# Shaping a nanobody against a Deinococcus DUF4115 domain

The target, a DUF4115 domain-containing protein from Deinococcus (possibly just one domain of it): MTIRFAGQSWVRVTDREGQVLYEGVPPVGSVVKYPPGVSVRAGNAGAVQVRVGGGPEQAMGGAGQVVTRQY

The starting binder, a nanobody (VHH): QVQLVESVGGLVQPGDSLRLSCAASGPNFGSYVIAWFRQVPGKEREFVSHIDDLLIEVYADSVEGRFTISRDSAKRTVYLQMNTLAPEDTAAYYCAARRKTILLLTRPSDYISWGQGTLVTVSS

Folding the sequences together gives this model.
């Protein structure tokens, strides 16, 4: 899976075992590839764009929305 | 302190591919994040990609889908596979190292060790 940070958002990414892989406000315009099974929490879900496999890129949620998703 | 040496770059045509390598020496290779930066004369060093010990790959949006970073722990080497090269990719390429944190650090000032740089030229 791929996460593109299209705008400013705090995020936390956690692996299946509970290890925090990332926490903070990533640089806008950075793209990260994570293995499947990560959990992502975003403070501004509209700014965090996620692509799973060959599927479409989709925002995690609305602008300013706090969202946690399991991928 | 980790020491880094880049492979020789090259002159290529638009659409070509090129693979750079960064050989690391010194203690604790496994605890470093290894990155590639690039610099066009007169501009600041620009983040390209980095990879950590968990093989998590990070890319600048401008190279995502065209460039692939990889890591071979047995050879203590990080690679940058650059596909579909264009004239705007012409730059001096540097590998760099920083210690791992839970922060996504992409500024040159966040990196503690640097290679000498290698020139990649994509003809126009």
């Amino acid at each position: 899976m791929t996460i593109r940070f299209a705008g400013q958002s705090w995020v936390r990414v956690t692996d299946r075992e509970g290890q925090v892989l990332y926490e903070g406000v990533p640089p806008v315009g950075s793209v990260v590839k994570y293995p499947p099974g990560v959990s992502v929490r975003a403070g501004n879900a509209g700014a965090v764009q996620v692509r799973v496999g060959g599927g479409p890129e989709q925002a995690m949620g609305g602008a300013g929305q706090v969202v946690t998703r399991q991928y | 302190q980790v020491q880094l040496v880049e492979s020789v770059g090259g002159l290529v045509q638009p659409g070509d591919s090129l693979r750079l390598s960064c050989a690391a020496s010194g203690p604790n290779f496994g605890s470093y994040v290894i990155a590639w930066f690039r610099q066009v004369p007169g501009k600041e060093r620009e983040f390209v990609s980095h990879i950590d010990d968990l093989l998590i790959e990070v890319y600048a949006d401008s190279v995502e889908g065209r460039f692939t970073i990889s890591r071979d722990s047995a050879k203590r080497t990080v690679y940058l596979q650059m596909n579909t090269l264009a004239p705007e990719d012409t730059a001096a390429y540097y590998c760099a190292a920083r210690r791992k944190t839970i922060l996504l650090l992409t500024r040159p000032s966040d990196y503690i060790s640097w290679g000498q740089g290698t020139l990649v030229t994509v003809s126009s």

Residues are numbered sequentially along each chain, not by an antibody scheme. Every structure here is computed, and every effect reflects a model's assessment of the interface rather than a measurement.

The site centers on a target strand and its neighboring loops. Binder residues Glu57 and Tyr59, in CDR2, form backbone hydrogen bonds with target Lys33 and Val31, and framework Asp61 adds one with target Gly29. Binder Ile56 and Val58 rest against target Tyr34 and Val32, while framework Glu64 forms a salt bridge with target Arg51. From CDR3, Leu104 lies against target Tyr22 and Pro27, and Thr106 also meets that proline.

Each round is compared with the working design, the best so far. All substitutions are in the binder.

## CDR3 and the paired strand

What happens when CDR3 takes on charge through I102R + I112D? The variant is predicted to bind more tightly and becomes the working design. Binder Ile102 had a backbone hydrogen bond to target Glu23, whereas Arg102 only grazes target Val20 and Tyr22. Position 112 has no lasting contact before or after. The contacts don't explain the gain, and neither substitution can be credited alone.

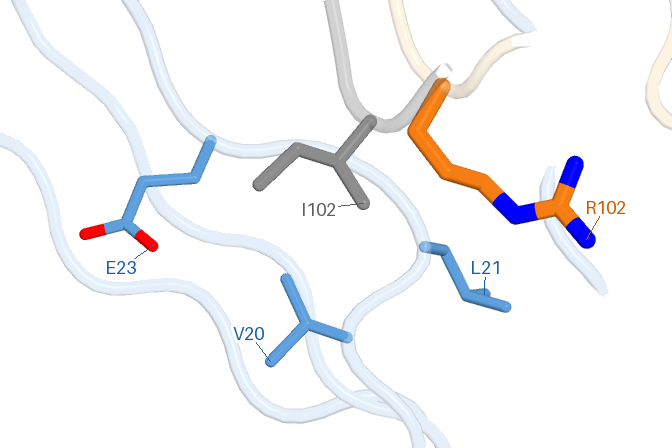
I102R beside target Val20, Leu21 and Glu23, with the old side chain in gray, the new one in orange and target residues in blue. The close-ups each come from a single predicted structure, whose polar contacts are dashed; a bond that most other predictions lack is treated as absent in the text.

How does Y59V, a smaller side chain in CDR2, fare? It is predicted to bind more weakly. The backbone hydrogen bond to target Val31 survives, but the valine leans on Val31 where the tyrosine reached target Lys33. Binder Asp61 picks up contact with target Arg4. An aromatic ring can lie along a lysine's hydrocarbon stem, and losing that cover may be the cost.

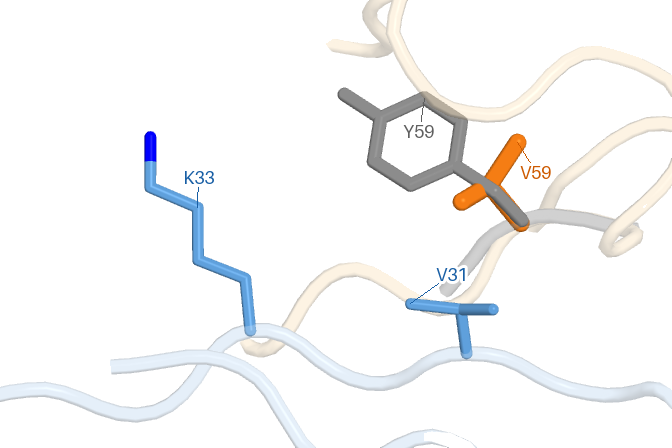
Y59V with target Val31 and Lys33.

What about G30D + R98G + R102I? The result is a predicted loss. Binder Ile102 recovers its backbone hydrogen bond to target Glu23, while positions 30 in CDR1 and 98 in CDR3 have no stable contact in either form. Regaining that bond is evidently not enough, though the contacts leave the loss unexplained.

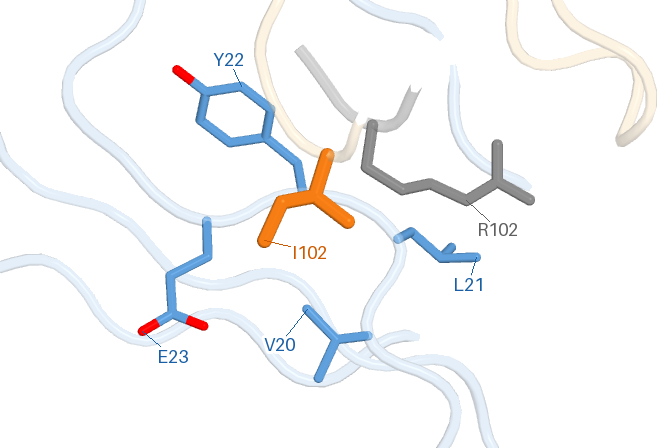
R102I near target Val20, Leu21, Tyr22 and Glu23.

Where does E57L + R102F + L104V lead? It is predicted to bind far worse, and the model finds no reliable pose. In the working design, binder Glu57 forms a salt bridge with target Lys33, which leucine cannot do. Binder Leu104 touches target Tyr22, Pro26, Pro27 and Val32, and valine has less reach. The missing charge is a plausible cause, but the substitutions can't be separated.

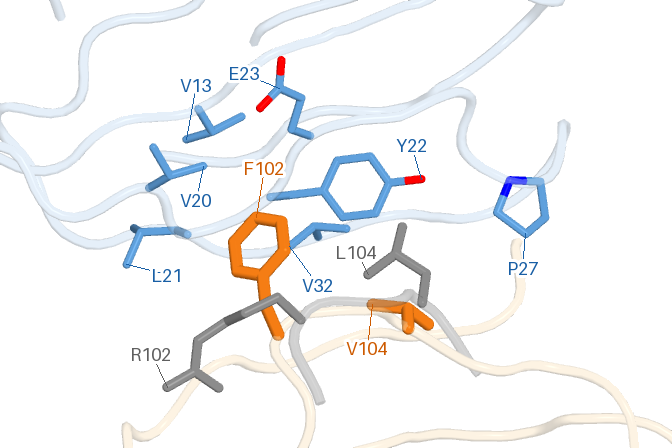
L104V and R102F overlaid on the earlier pose, with target residues including Tyr22, Glu23, Pro27 and Val32.

Does L105D, in CDR3, make a difference? The predicted effect is neutral, and the working design stays. Neither leucine nor aspartate holds a contact with the target, which probably explains why a charge is tolerated. Binder Asp61 stops packing against target Gly29, and binder Leu104 against target Pro27, at no apparent cost.

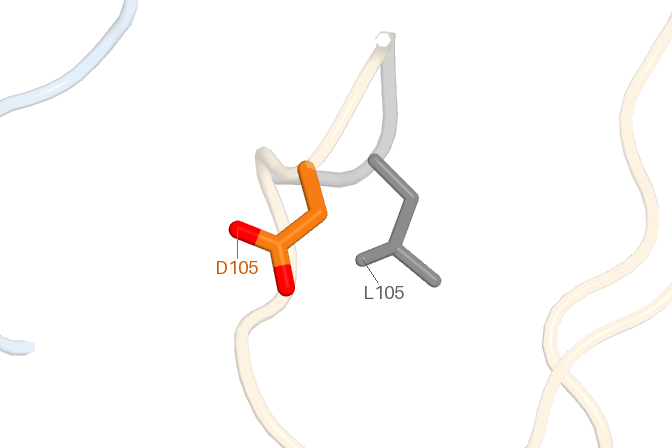
L105D, with no target residue near enough to be drawn.

What does E57S + R102Y + L103I do? It brings a large predicted loss, with no dependable placement on the target. Binder Arg102 and Leu103 had only glancing contacts around target Tyr22, whereas Glu57 had its salt bridge to target Lys33, which serine cannot supply. Both variants that remove this glutamate fare badly, but both also put an aromatic ring at 102, so the evidence is only suggestive.

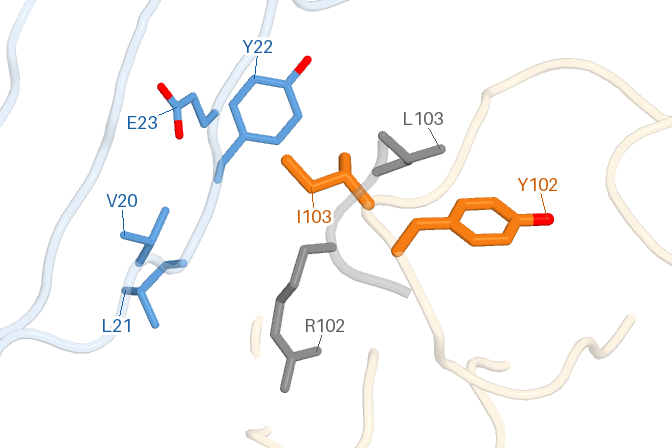
L103I and R102Y overlaid on the earlier pose, beside target Val20, Leu21, Tyr22 and Glu23.

## CDR2 and the rim of the site

How does the binder respond to D52N, which swaps a CDR2 acid for its neutral amide? It is predicted to bind better, and Asn52 joins the working design. Neither residue makes steady contact with the target. The benefit is therefore presumably indirect, perhaps through loop shape or overall charge.

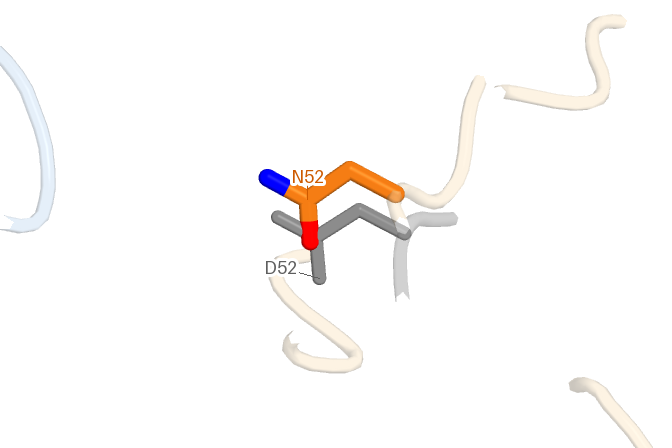
D52N, with no target residue within drawing range.

What comes of L54H + V58M, both in CDR2? The predicted effect is negative. Binder Leu54 brushed target Gln19 and Leu21, and histidine brushes only Gln19. Binder Met58 keeps the valine's contact with target Val32 and extends to target Pro27 and Ser30. Touching more of the target does not ensure a better design, though either substitution could be responsible.

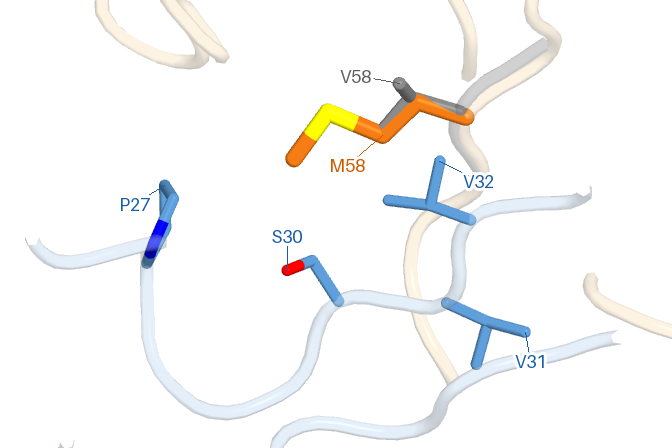
V58M with target Pro27, Ser30, Val31 and Val32.

And L54F + Y59H? This pair is predicted to bind much more weakly, and its pose is uncertain. Binder Leu54 had only light contacts, while Tyr59 sat in the strand pairing, bonded to target Val31. Histidine can make the same backbone bond, so its smaller, more polar ring may be the trouble. The added bulk at 54 could also be to blame.

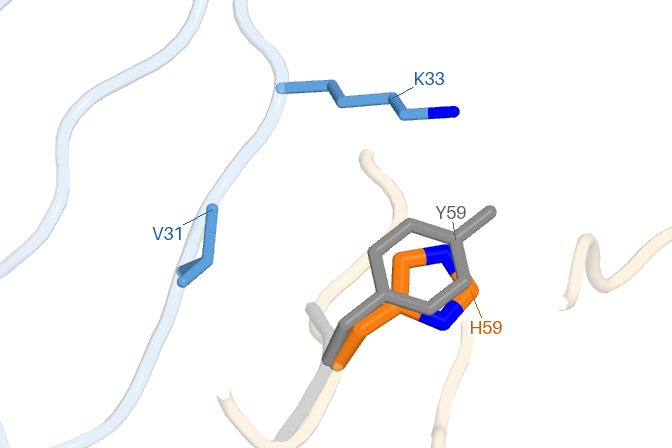
Y59H beside target Val31 and Lys33.

What does R102F do by itself? It gives a predicted loss. Binder Arg102 skims target Val20, Leu21 and Tyr22, and phenylalanine skims Leu21, Tyr22 and Glu23. The ring seems to find nowhere to bury itself on this rim, where a charged side chain can remain comfortably in water. This substitution may thus have contributed to the earlier loss with E57L + R102F + L104V.

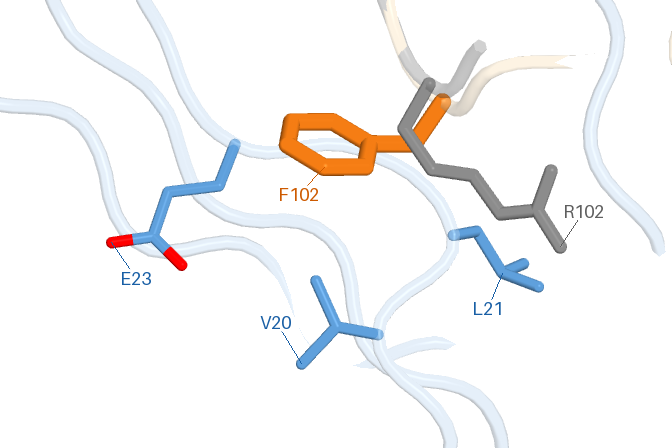
R102F near target Val20, Leu21 and Glu23.

How does L54H fare alone? The variant is predicted to bind worse. Histidine gives up the leucine's faint contacts with target Gln19 and Leu21, although binder Arg102 gains a hydrogen bond to the backbone of target Val20. Even marginal hydrophobic contact may be useful here. The result also means that V58M need not have caused the loss when the two were paired.

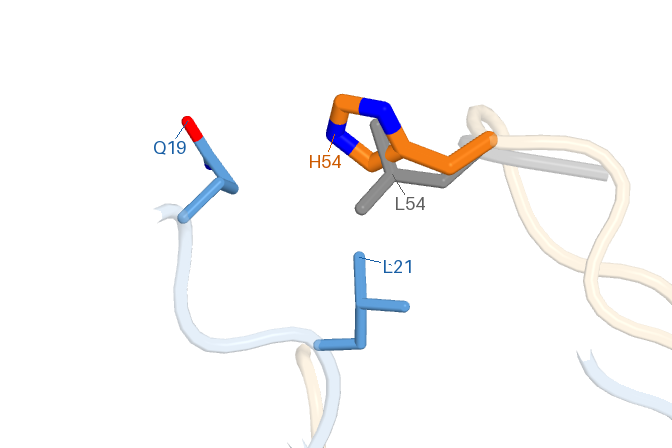
L54H with target Gln19 and Leu21.

## Around target Tyr22 and the strand beside it

What if CDR3 carries L103R + L104Y + T106K? The predicted effect is strongly negative, and no convincing complex emerges. Beforehand, binder Leu103 just reached target Tyr22, Leu104 lay against target Tyr22 and Pro26, and Thr106 rested on target Pro27. Two positive charges and a hydroxyl may be too much polarity for this largely nonpolar surface, but no single culprit can be named.

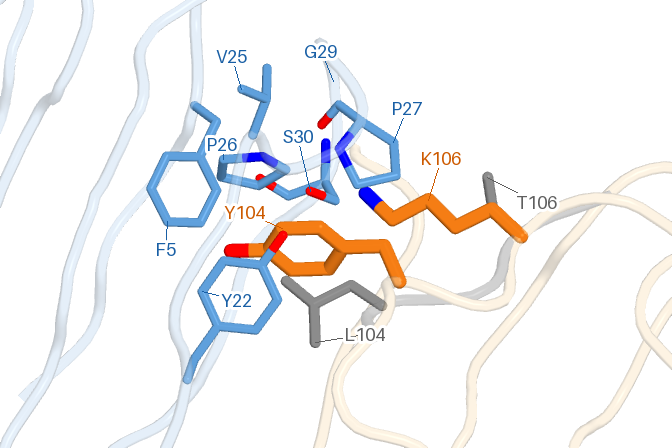
L104Y and T106K overlaid on the earlier pose, with target residues including Phe5, Tyr22, Pro26 and Pro27.

What is the effect of V58T + L103R + L104V? Predicted binding is essentially unchanged, so nothing is carried forward. Binder Thr58, shaped much like valine, still sits on target Val32, and Arg103 grazes target Tyr22 as leucine did. Binder Val104 keeps Tyr22 and trades target Pro26 for Pro27. With Arg103 tolerated here, suspicion for the previous round shifts toward Tyr104 or Lys106.

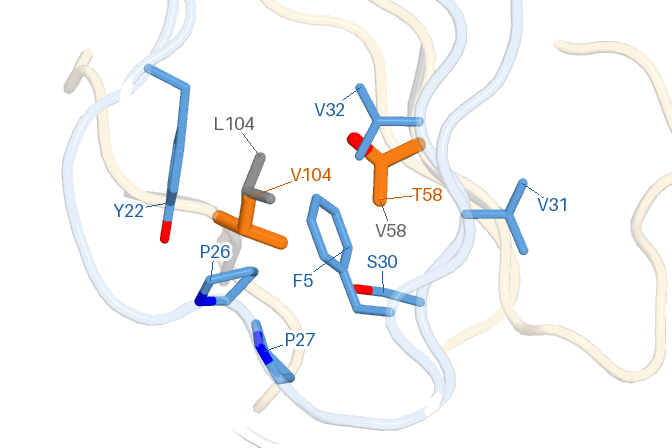
L104V and V58T among target residues including Tyr22, Pro26, Pro27 and Val32.

How about L54D + I56F + Y59P in CDR2? The predicted loss is large, and the model cannot place the binder with confidence. Proline lacks the backbone NH that strand pairing uses, so it could disrupt binder Tyr59's bonding to target Val31. The variant also enlarges binder Ile56, which rested on target Tyr34, and puts a charge near target Leu21. Any of these might contribute.

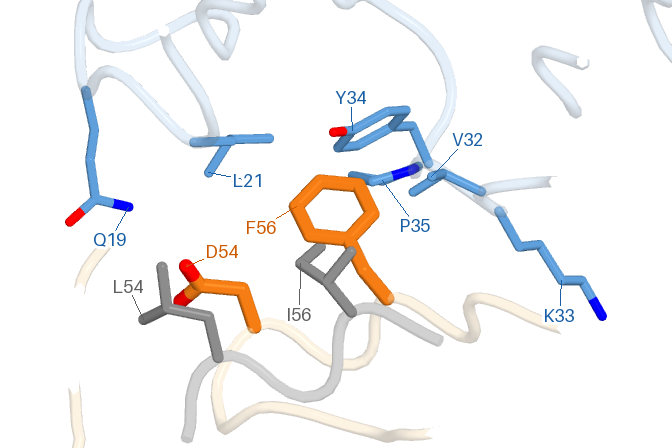
I56F and L54D overlaid on the earlier pose, with target residues including Gln19, Leu21, Lys33 and Tyr34.

What follows from L54H + R102G + L104F? The variant is predicted to bind far more tightly, and all three substitutions enter the working design. Where binder Leu104 touched target Tyr22 and Pro26, Phe104 nestles among Phe5, Tyr22, Pro26, Pro27, Ser30 and Val32. Binder His54 and Gly102 make no lasting contact, while Leu103 settles onto target Tyr22 and Asp61 onto target Arg4.

A flat, nonpolar ring suits a pocket lined with aromatics and prolines. Since L54H alone was a predicted loss, Phe104 is the likeliest source of the gain. Glycine at 102 may also help the loop adjust, and this round cannot separate their contributions.

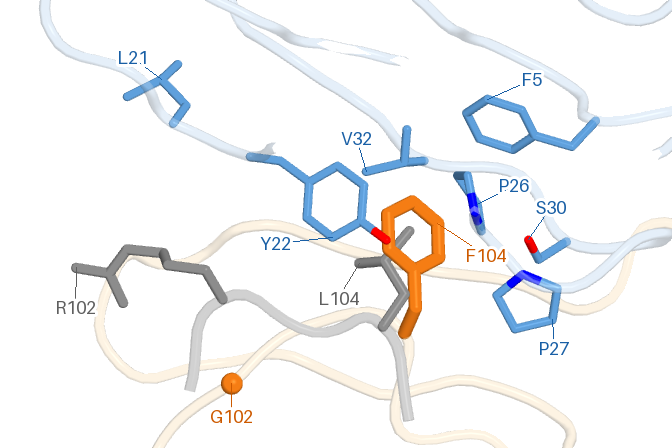
L104F and R102G with target residues including Phe5, Tyr22, Pro26, Pro27 and Val32.

What does F104S do on this background? It is predicted to bind far worse, with no trustworthy pose. Serine is small and polar, and cannot span the pocket from target Phe5 and Tyr22 to Val32. This single substitution shows that the prediction depends heavily on binder position 104, so Phe104 stays.

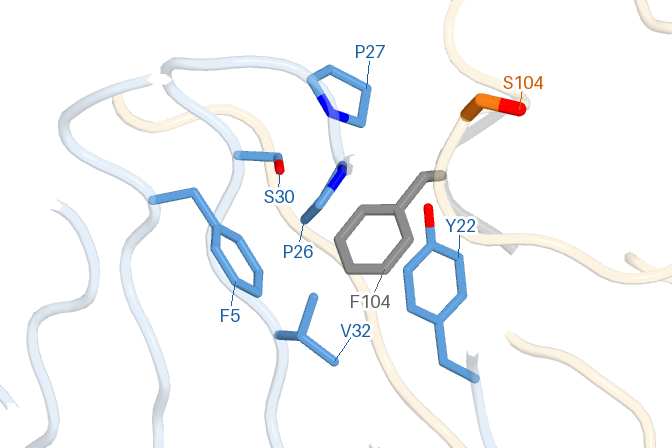
F104S with target Phe5, Tyr22, Pro26, Pro27, Ser30 and Val32.

## The whole interface

The best design overall differs from the start by D52N + L54H + I102G + L104F + I112D. It is predicted to bind far better than the starting nanobody, and its interface is modelled with confidence.

Its sequence: QVQLVESVGGLVQPGDSLRLSCAASGPNFGSYVIAWFRQVPGKEREFVSHINDHLIEVYADSVEGRFTISRDSAKRTVYLQMNTLAPEDTAAYYCAARRKTGLFLTRPSDYDSWGQGTLVTVSS

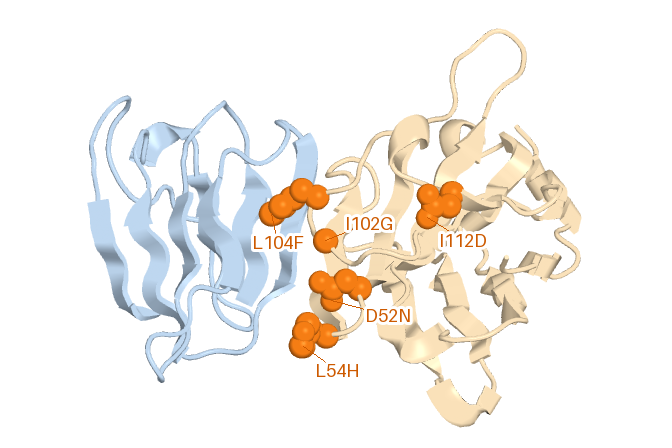
The final complex, with the target in pale blue, the binder in pale orange and side chains that differ from the start as orange spheres.

The predictions favor a hydrophobic anchor at binder position 104, in the pocket bounded by target Phe5, Tyr22, Pro26, Pro27 and Val32. Phenylalanine appears to fill it best, while leucine and valine are workable. Serine is strongly disfavored, and tyrosine, tried only in combination, is doubtful. Beside the anchor, binder Leu103 and Thr106 cover target Tyr22 and Pro27.

They also favor intact backbone pairing from binder Glu57, Tyr59 and Asp61 to target Lys33, Val31 and Gly29. Tyrosine is preferred at 59, where valine is a predicted loss and histidine and proline appear only in poor variants. An acid at 57, facing target Lys33, looks worth keeping. So do the compact side chains at 56 and 58 and the untested salt bridge from binder Glu64 to target Arg51.

Away from these contacts, the predictions favor asparagine over aspartate at binder position 52 and disfavor an aromatic ring at 102. His54 is in the best design, but it is a predicted loss on its own and should not be copied as an improvement.